Q: The target is acyl carrier protein from Actinomycetes.

Target sequence: MNSSQAVPTATTPEAAFEEAVFEEVGGMLHAVLGEYGGVVDAGITMDTRFHDDLDLESIDLVTLGGHLQARYGELVNFAEYLAGLGLEEIIDLTVGQLVEHITGCLRAAEER

Starting minibinder: SWQEVFDETVSENSDFFSQDPLLVELWRKFFIVDVKGLSPEEAERRARRIKRRVKRYVAKLAAQ

Predicted starting complex, target first:
């Protein structure tokens, strides 16, 4: 049986998986912003920058890291991820970059 | 200066920062990022706010 895999005519599984991670991260981010009394605009997207667009201080990213640890456990180490970034990469960090990192971590865990 | 405020933050929360050498270096980057582009006076005010927020964050962890 040689695999003849038809391309789905609908949304790909990879896109659906990334969308699910994005929705979870968005929920955590709204919780962080709401906890500190900020007004959260419903316009969070994959291109949203944590510092420039949401005016977050780095301690807000640490709080987000706690939510990520609670949700994904040892599969995602956000502090280690940030430690590997240079200053400009942290300044320009987007929600989409975080979602892609998390998605990669989860996929790697599945292959083990 | 904001650097002095950073040093105070680390020393006043030494139990937290001693857990992993990466924490001190990570938080140094964080302070640099958070104060980038600010005047020295504004940078020090921002760093003092961050210091207070770090103290509260660490206290919340200890309470859990």
């Amino acid at each position: 049986m040689n695999s003849s895999q038809a391309v789905p005519t609908a949304t790909t599984p990879e896109a659906a998986f990334e969308e699910a991670v994005f929705e979870e991260v968005g929920g955590m981010l709204h919780a962080v912003l709401g906890e500190y009394g900020g007004v959260v605009d419903a316009g969070i997207t994959m291109d949203t920058r944590f510092h420039d667009d949401l005016d977050l201080e780095s301690i807000d990213l640490v709080t987000l890291g706690g939510h990520l640890q609670a949700r994904y456990g040892e599969l995602v180490n956000f502090a280690e991820y940030l430690a590997g970034l240079g200053l400009e990469e942290i300044i320009d960090l987007t929600v989409g970059q975080l979602v892609e990192h998390i998605t990669g971590c989860l996929r790697a865990a599945e292959e083990r | 200066s904001w650097q002095e405020v950073f040093d105070e933050t680390v020393s006043e929360n030494s139990d937290f920062f001693s857990q992993d050498p990466l924490l001190v270096e990570l938080w140094r980057k964080f302070f640099i990022v958070d104060v980038k582009g600010l005047s020295p006076e504004e940078a020090e005010r921002r760093a003092r706010r961050i210091k207070r927020r770090v103290k509260r964050y660490v206290a919340k962890l200890a309470a859990q």

All structures and outcomes here come from computation, not from experiment.

Binder L22 has no steady contact, while L26 rests on target A79, L82 and A83. Should L to F at position 22 with L to A at position 26 be avoided?

A: Not necessarily; the pair is predicted to be neutral, so the start remains the working design. F22 reaches target A79, E80 and A83, while A26 gives up A83. Binder F16, D20 and E25 also pick up target V62, N77 and A83, respectively, without a net benefit.

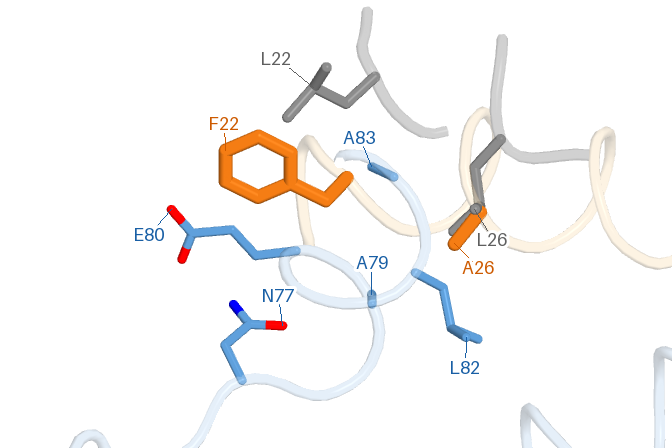
L22F and L26A near target N77, A79, E80, L82 and A83, with old side chains gray, new ones orange and target residues blue. Throughout, dashed lines are the polar contacts of just the one model drawn; only those that persist from model to model count as bonds in the text.

Q: Binder I32 touches target L87, and R53 forms salt bridges with target E57 and D60 while leaning on I59. Quick sanity check on I to L at position 32 with R to D at position 53: gain, loss, or wash?

A: A predicted loss. L32 has no steady contact, and D53 keeps target I59 but puts a negative charge beside E57. Trading attraction for repulsion probably hurts, though either mutation could contribute.

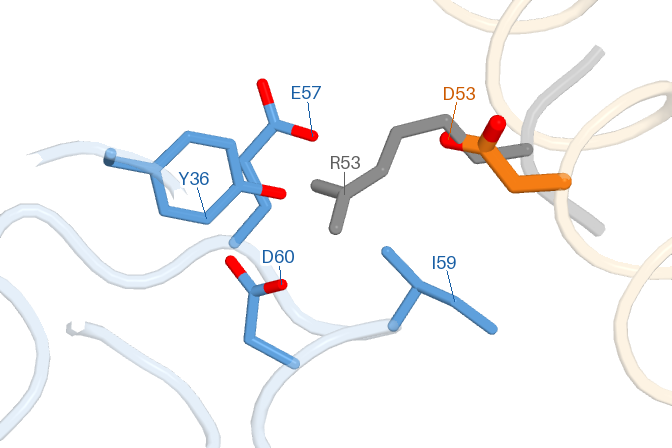
R53D near target Y36, E57, I59 and D60.

Q: Binder W27 lies against target I59 and V62. So if I introduce W to A at position 27, does binding go down?

A: Yes, it is predicted to drop. A27 loses both contacts, probably because a methyl group cannot cover this nonpolar patch as a large ring does.

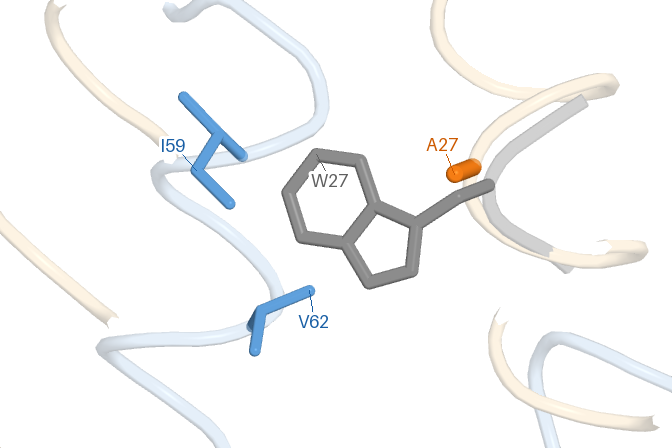
W27A beside target I59 and V62.

Q: Binder I50 only grazes target E57. Should I to H at position 50 be avoided?

A: Yes, predicted binding drops. The binder cannot be placed reliably, so there are no contacts to interpret. A bulkier polar side chain may fit poorly here.

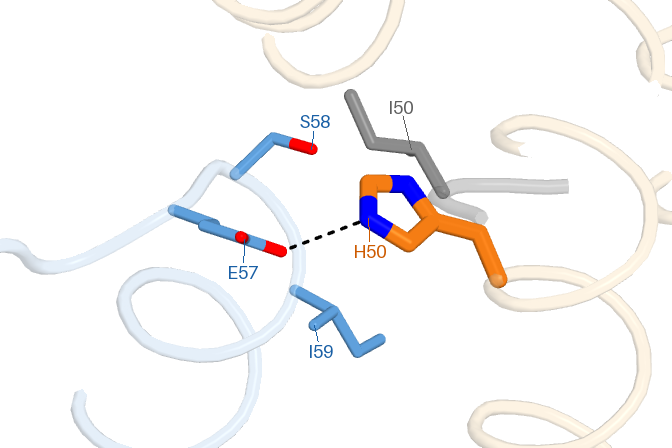
I50H near target E57, S58 and I59.

Q: Back to binder R53, which pairs with target E57 and D60 and touches I59. Is R to V at position 53 a gain, loss, or wash?

A: A predicted loss, with no dependable bound arrangement. Valine cannot form salt bridges, which suggests that arginine's charge and reach matter at this acidic patch.

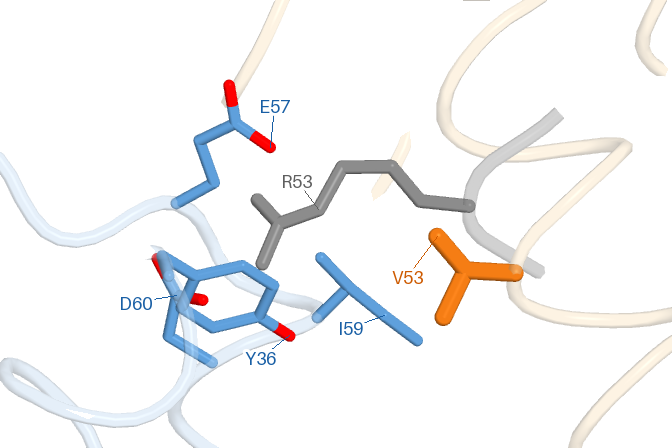
R53V near target Y36, E57, I59 and D60.

Q: On the binder's third helix, F30 meets target S58, V62 and L82, and V33 meets target H51, I90 and I91. If I introduce F to Q at position 30 and V to T at position 33, does binding go down?

A: Yes, it is expected to drop, and the binder's placement becomes uncertain. Both mutations put polar groups against largely nonpolar surface, a plausible cost, though their effects cannot be separated.

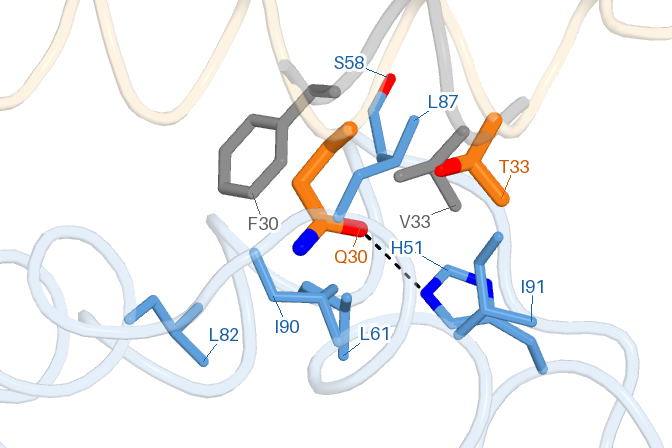
F30Q and V33T among target H51, S58, L82, I90 and I91.

Q: Binder L22 still lacks a steady partner, and F30 still meets target S58, V62 and L82. Should L to F at position 22 with F to A at position 30 be avoided?

A: No, it boosts predicted binding, and both mutations enter the working design. F22 lies on target A79, E80 and A83, while A30 keeps only S58. Binder F16 gains target V62, E25 gains A83, and D20 hydrogen-bonds to N77, although binder L26 loses A83 and Y57 loses V62. A smaller residue at 30 may let the helix settle differently, but neither mutation is tested alone.

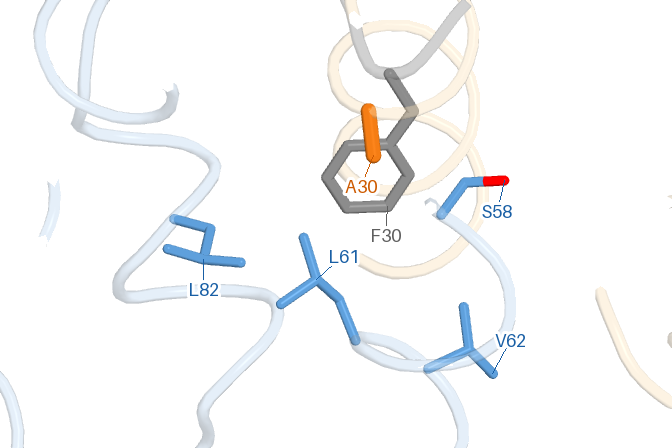
F30A near target S58, L61, V62 and L82.

Q: Binder L23 brushes target V62 and A79, and R46 forms a salt bridge with target E57. Quick check on L to K at position 23 with R to S at position 46: gain, loss, or wash?

A: A predicted loss. K23 only skims target A79, and S46 has no steady partner. The missing salt bridge, a charge beside nonpolar surface, or both could be responsible.

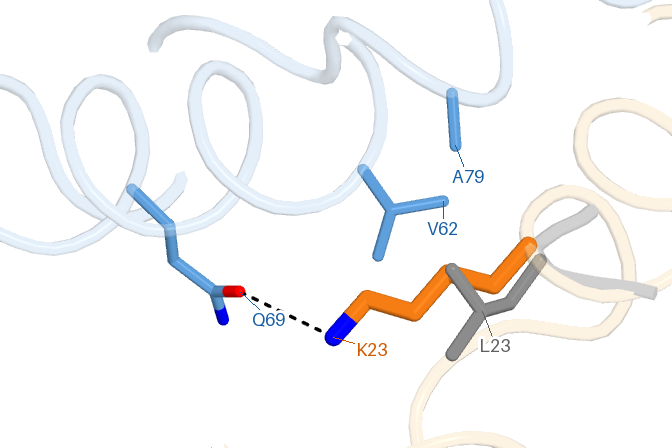
L23K near target V62, Q69 and A79.

Q: Binder D34 sits against target E57 and S58, hydrogen-bonding to both the backbone and side chain of S58. So if I introduce D to N at position 34, does binding go down?

A: Yes, predicted binding drops sharply. N34 keeps target E57 and the backbone bond but loses its other contacts with S58. Elsewhere, binder V33 gains target I90 and binder I50 loses target I59. Since asparagine is about the size of aspartate, the site seems to prefer a carboxylate, whose oxygens can both accept hydrogen bonds.

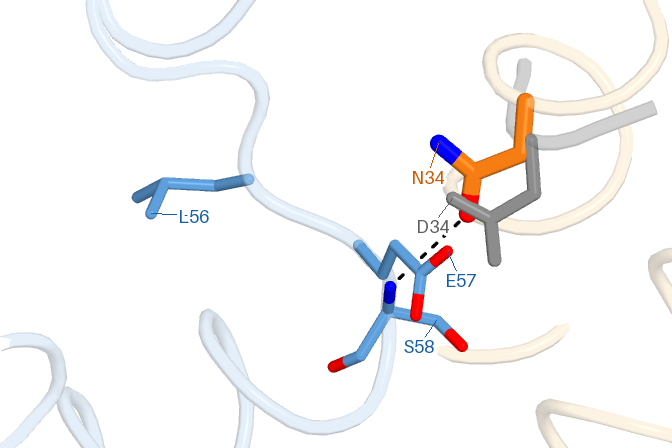
D34N beside target L56, E57 and S58.

Q: Binder L26 now touches target A79 and L82. Should L to A at position 26, on its own, be avoided?

A: No, it improves predicted binding and joins the working design. A26 keeps both contacts, and binder Y57 regains target V62. Leucine's extra bulk appears unnecessary and may hinder a close fit.

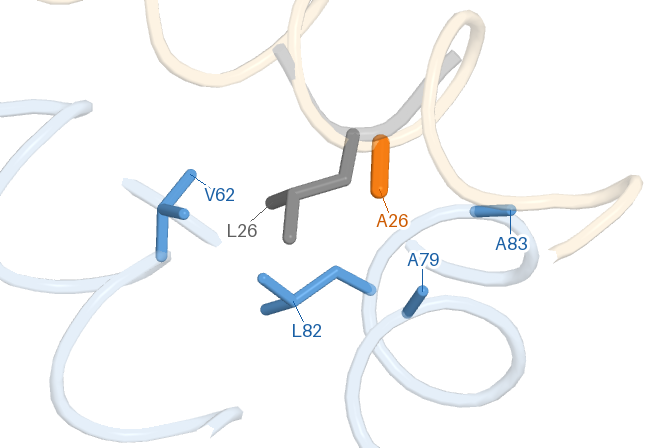
L26A near target V62, A79, L82 and A83.

Q: Binder W27 now rests on target S58 and V62, while D34 touches target E57 and holds its hydrogen bonds to S58. What about W to F at position 27 with D to E at position 34: gain, loss, or wash?

A: A large predicted gain, and both are carried forward. F27 keeps the same partners, and E34 preserves the bonds to target S58 despite the like charge of nearby E57. Binder V33 adds target L87 and R49 presses against target E57, while binder Y57 loses V62. A smaller ring and a longer acid may seat the helix better, but the credit belongs to the pair.

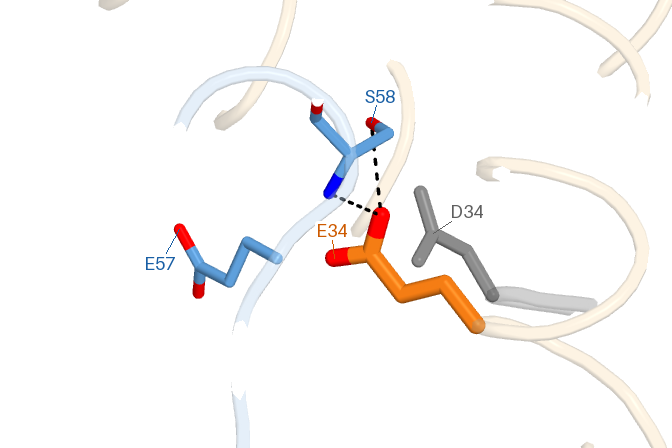
D34E beside target E57 and S58.

Q: Binder E34 bonds to target S58 but sits near the negative E57. If I introduce E to K at position 34, does binding go down?

A: Yes, it is predicted to fall. K34 forms a salt bridge with target D55 and touches L56 and E57, but the S58 hydrogen bonds disappear. Binder L23, F31 and R49 also lose packing contacts. Accepting hydrogen bonds from target S58 seems to matter more than complementing the nearby charge.

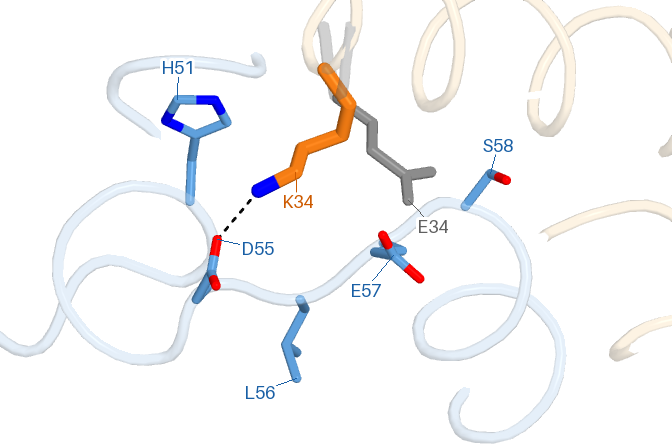
E34K among target H51, D55, L56, E57 and S58.

Q: On the binder's fourth helix, Y57 lies against target I59 and T63. Should Y to W at position 57 be avoided?

A: Yes, computed binding drops. W57 touches the same residues, so the contacts do not explain the loss.

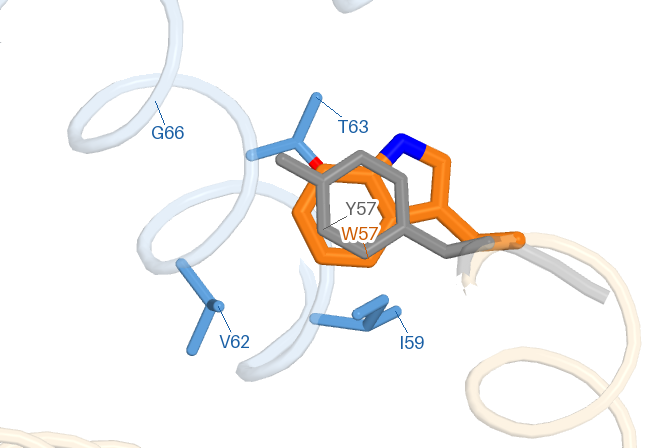
Y57W near target I59, V62, T63 and G66.

Q: Binder L23 touches target A79, and E25 touches target A83. Is L to F at position 23 with E to Q at position 25 a gain, loss, or wash?

A: A predicted loss. Both contacts persist, and binder Y57 even gains target V62, leaving the cause unclear.

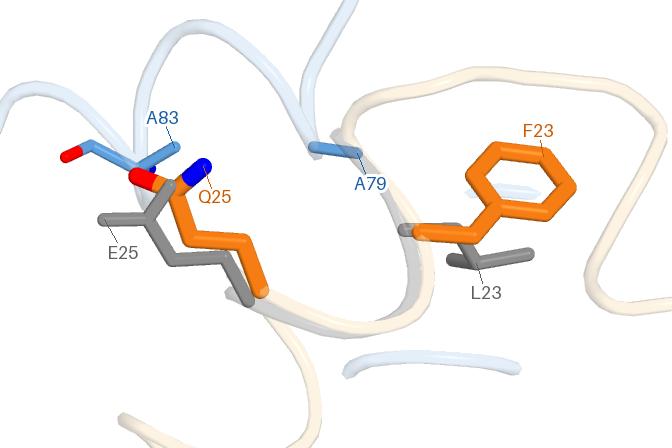
L23F and E25Q beside target A79 and A83.

Q: Binder E25 rests on target A83, and F27 on target S58 and V62. So if I introduce E to D at position 25 and F to H at position 27, does binding go down?

A: Yes, modelled binding drops, though both residues keep their partners. Binder L23 shifts from target A79 to V62, F31 loses target S58, and R53 gains target Y36. The more polar histidine may suit target V62 less well, but the shorter acid could also contribute.

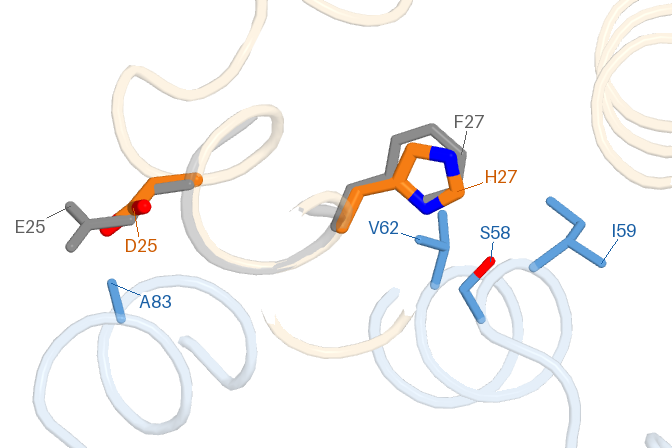
E25D and F27H near target S58, I59, V62 and A83.

Q: Binder I50 now sits against target E57 and I59. Should I to R at position 50 be avoided?

A: Yes, predicted binding drops. R50 forms a salt bridge with target E57 but leaves I59, and binder R49 loses its own bridge and packing with E57. Binder L23 also loses target A79, while R53 gains target Y36. The long arginine may simply displace a neighbour that already serves that acid.

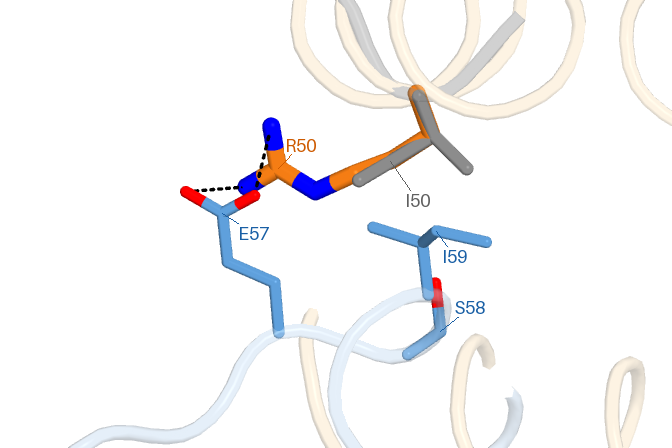
I50R near target E57, S58 and I59.

Q: Binder R49 lies against target E57 in a salt bridge, and I50 touches target E57 and I59. Quick check on R to W at position 49 with I to T at position 50: gain, loss, or wash?

A: A predicted wash, so the working design stays. W49 hydrogen-bonds to target E57, and T50 only grazes S58. The new bond may offset some lost contacts, and compact threonine may be easier to accommodate than histidine or arginine.

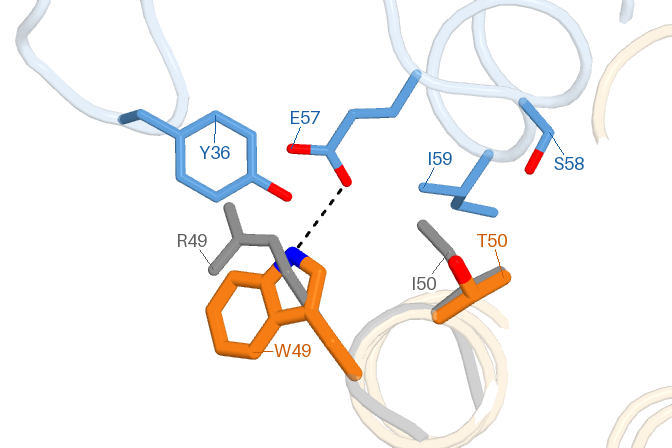
R49W and I50T near target Y36, E57, S58 and I59.

Q: Which variant ranks best overall?

A: The one combining L to F at position 22, L to A at position 26, W to F at position 27, F to A at position 30 and D to E at position 34. It is predicted to bind far better than the start, with a confidently modelled interface.

Its sequence: SWQEVFDETVSENSDFFSQDPFLVEAFRKAFIVEVKGLSPEEAERRARRIKRRVKRYVAKLAAQ

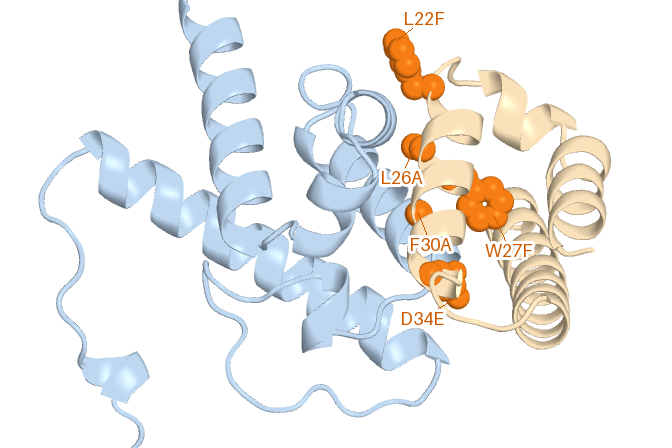
The whole final complex, with the target pale blue, the binder pale orange and side chains that differ from the start as orange spheres.

Q: What does this target want from a binder?

A: The predictions favor a carboxylate at binder position 34 that accepts hydrogen bonds from target S58, with glutamate in the best variant. Along the same helix, they favor phenylalanine at 22 over target A79, E80 and A83, a nonpolar ring at 27 against target V62, and alanines at 26 and 30. Of the retained mutations, only the one at 26 shows its benefit alone.

In the best model, binder K29 bonds to the backbone of target A83 and L85, I32 and V33 cover the patch around target L87, and K36 pairs with target E88. On the fourth helix, binder R46, R49 and R53 meet target E57, with R53 also reaching D60, while binder I50, V54 and Y57 cover target I59.

The predictions argue against asparagine or lysine at binder position 34, alanine at 27, histidine or arginine at 50, tryptophan at 57, polar replacements at 30 and 33 together, and giving up the arginine at 53. They do not reward a new salt bridge that comes at the expense of established hydrogen bonds or charge pairs.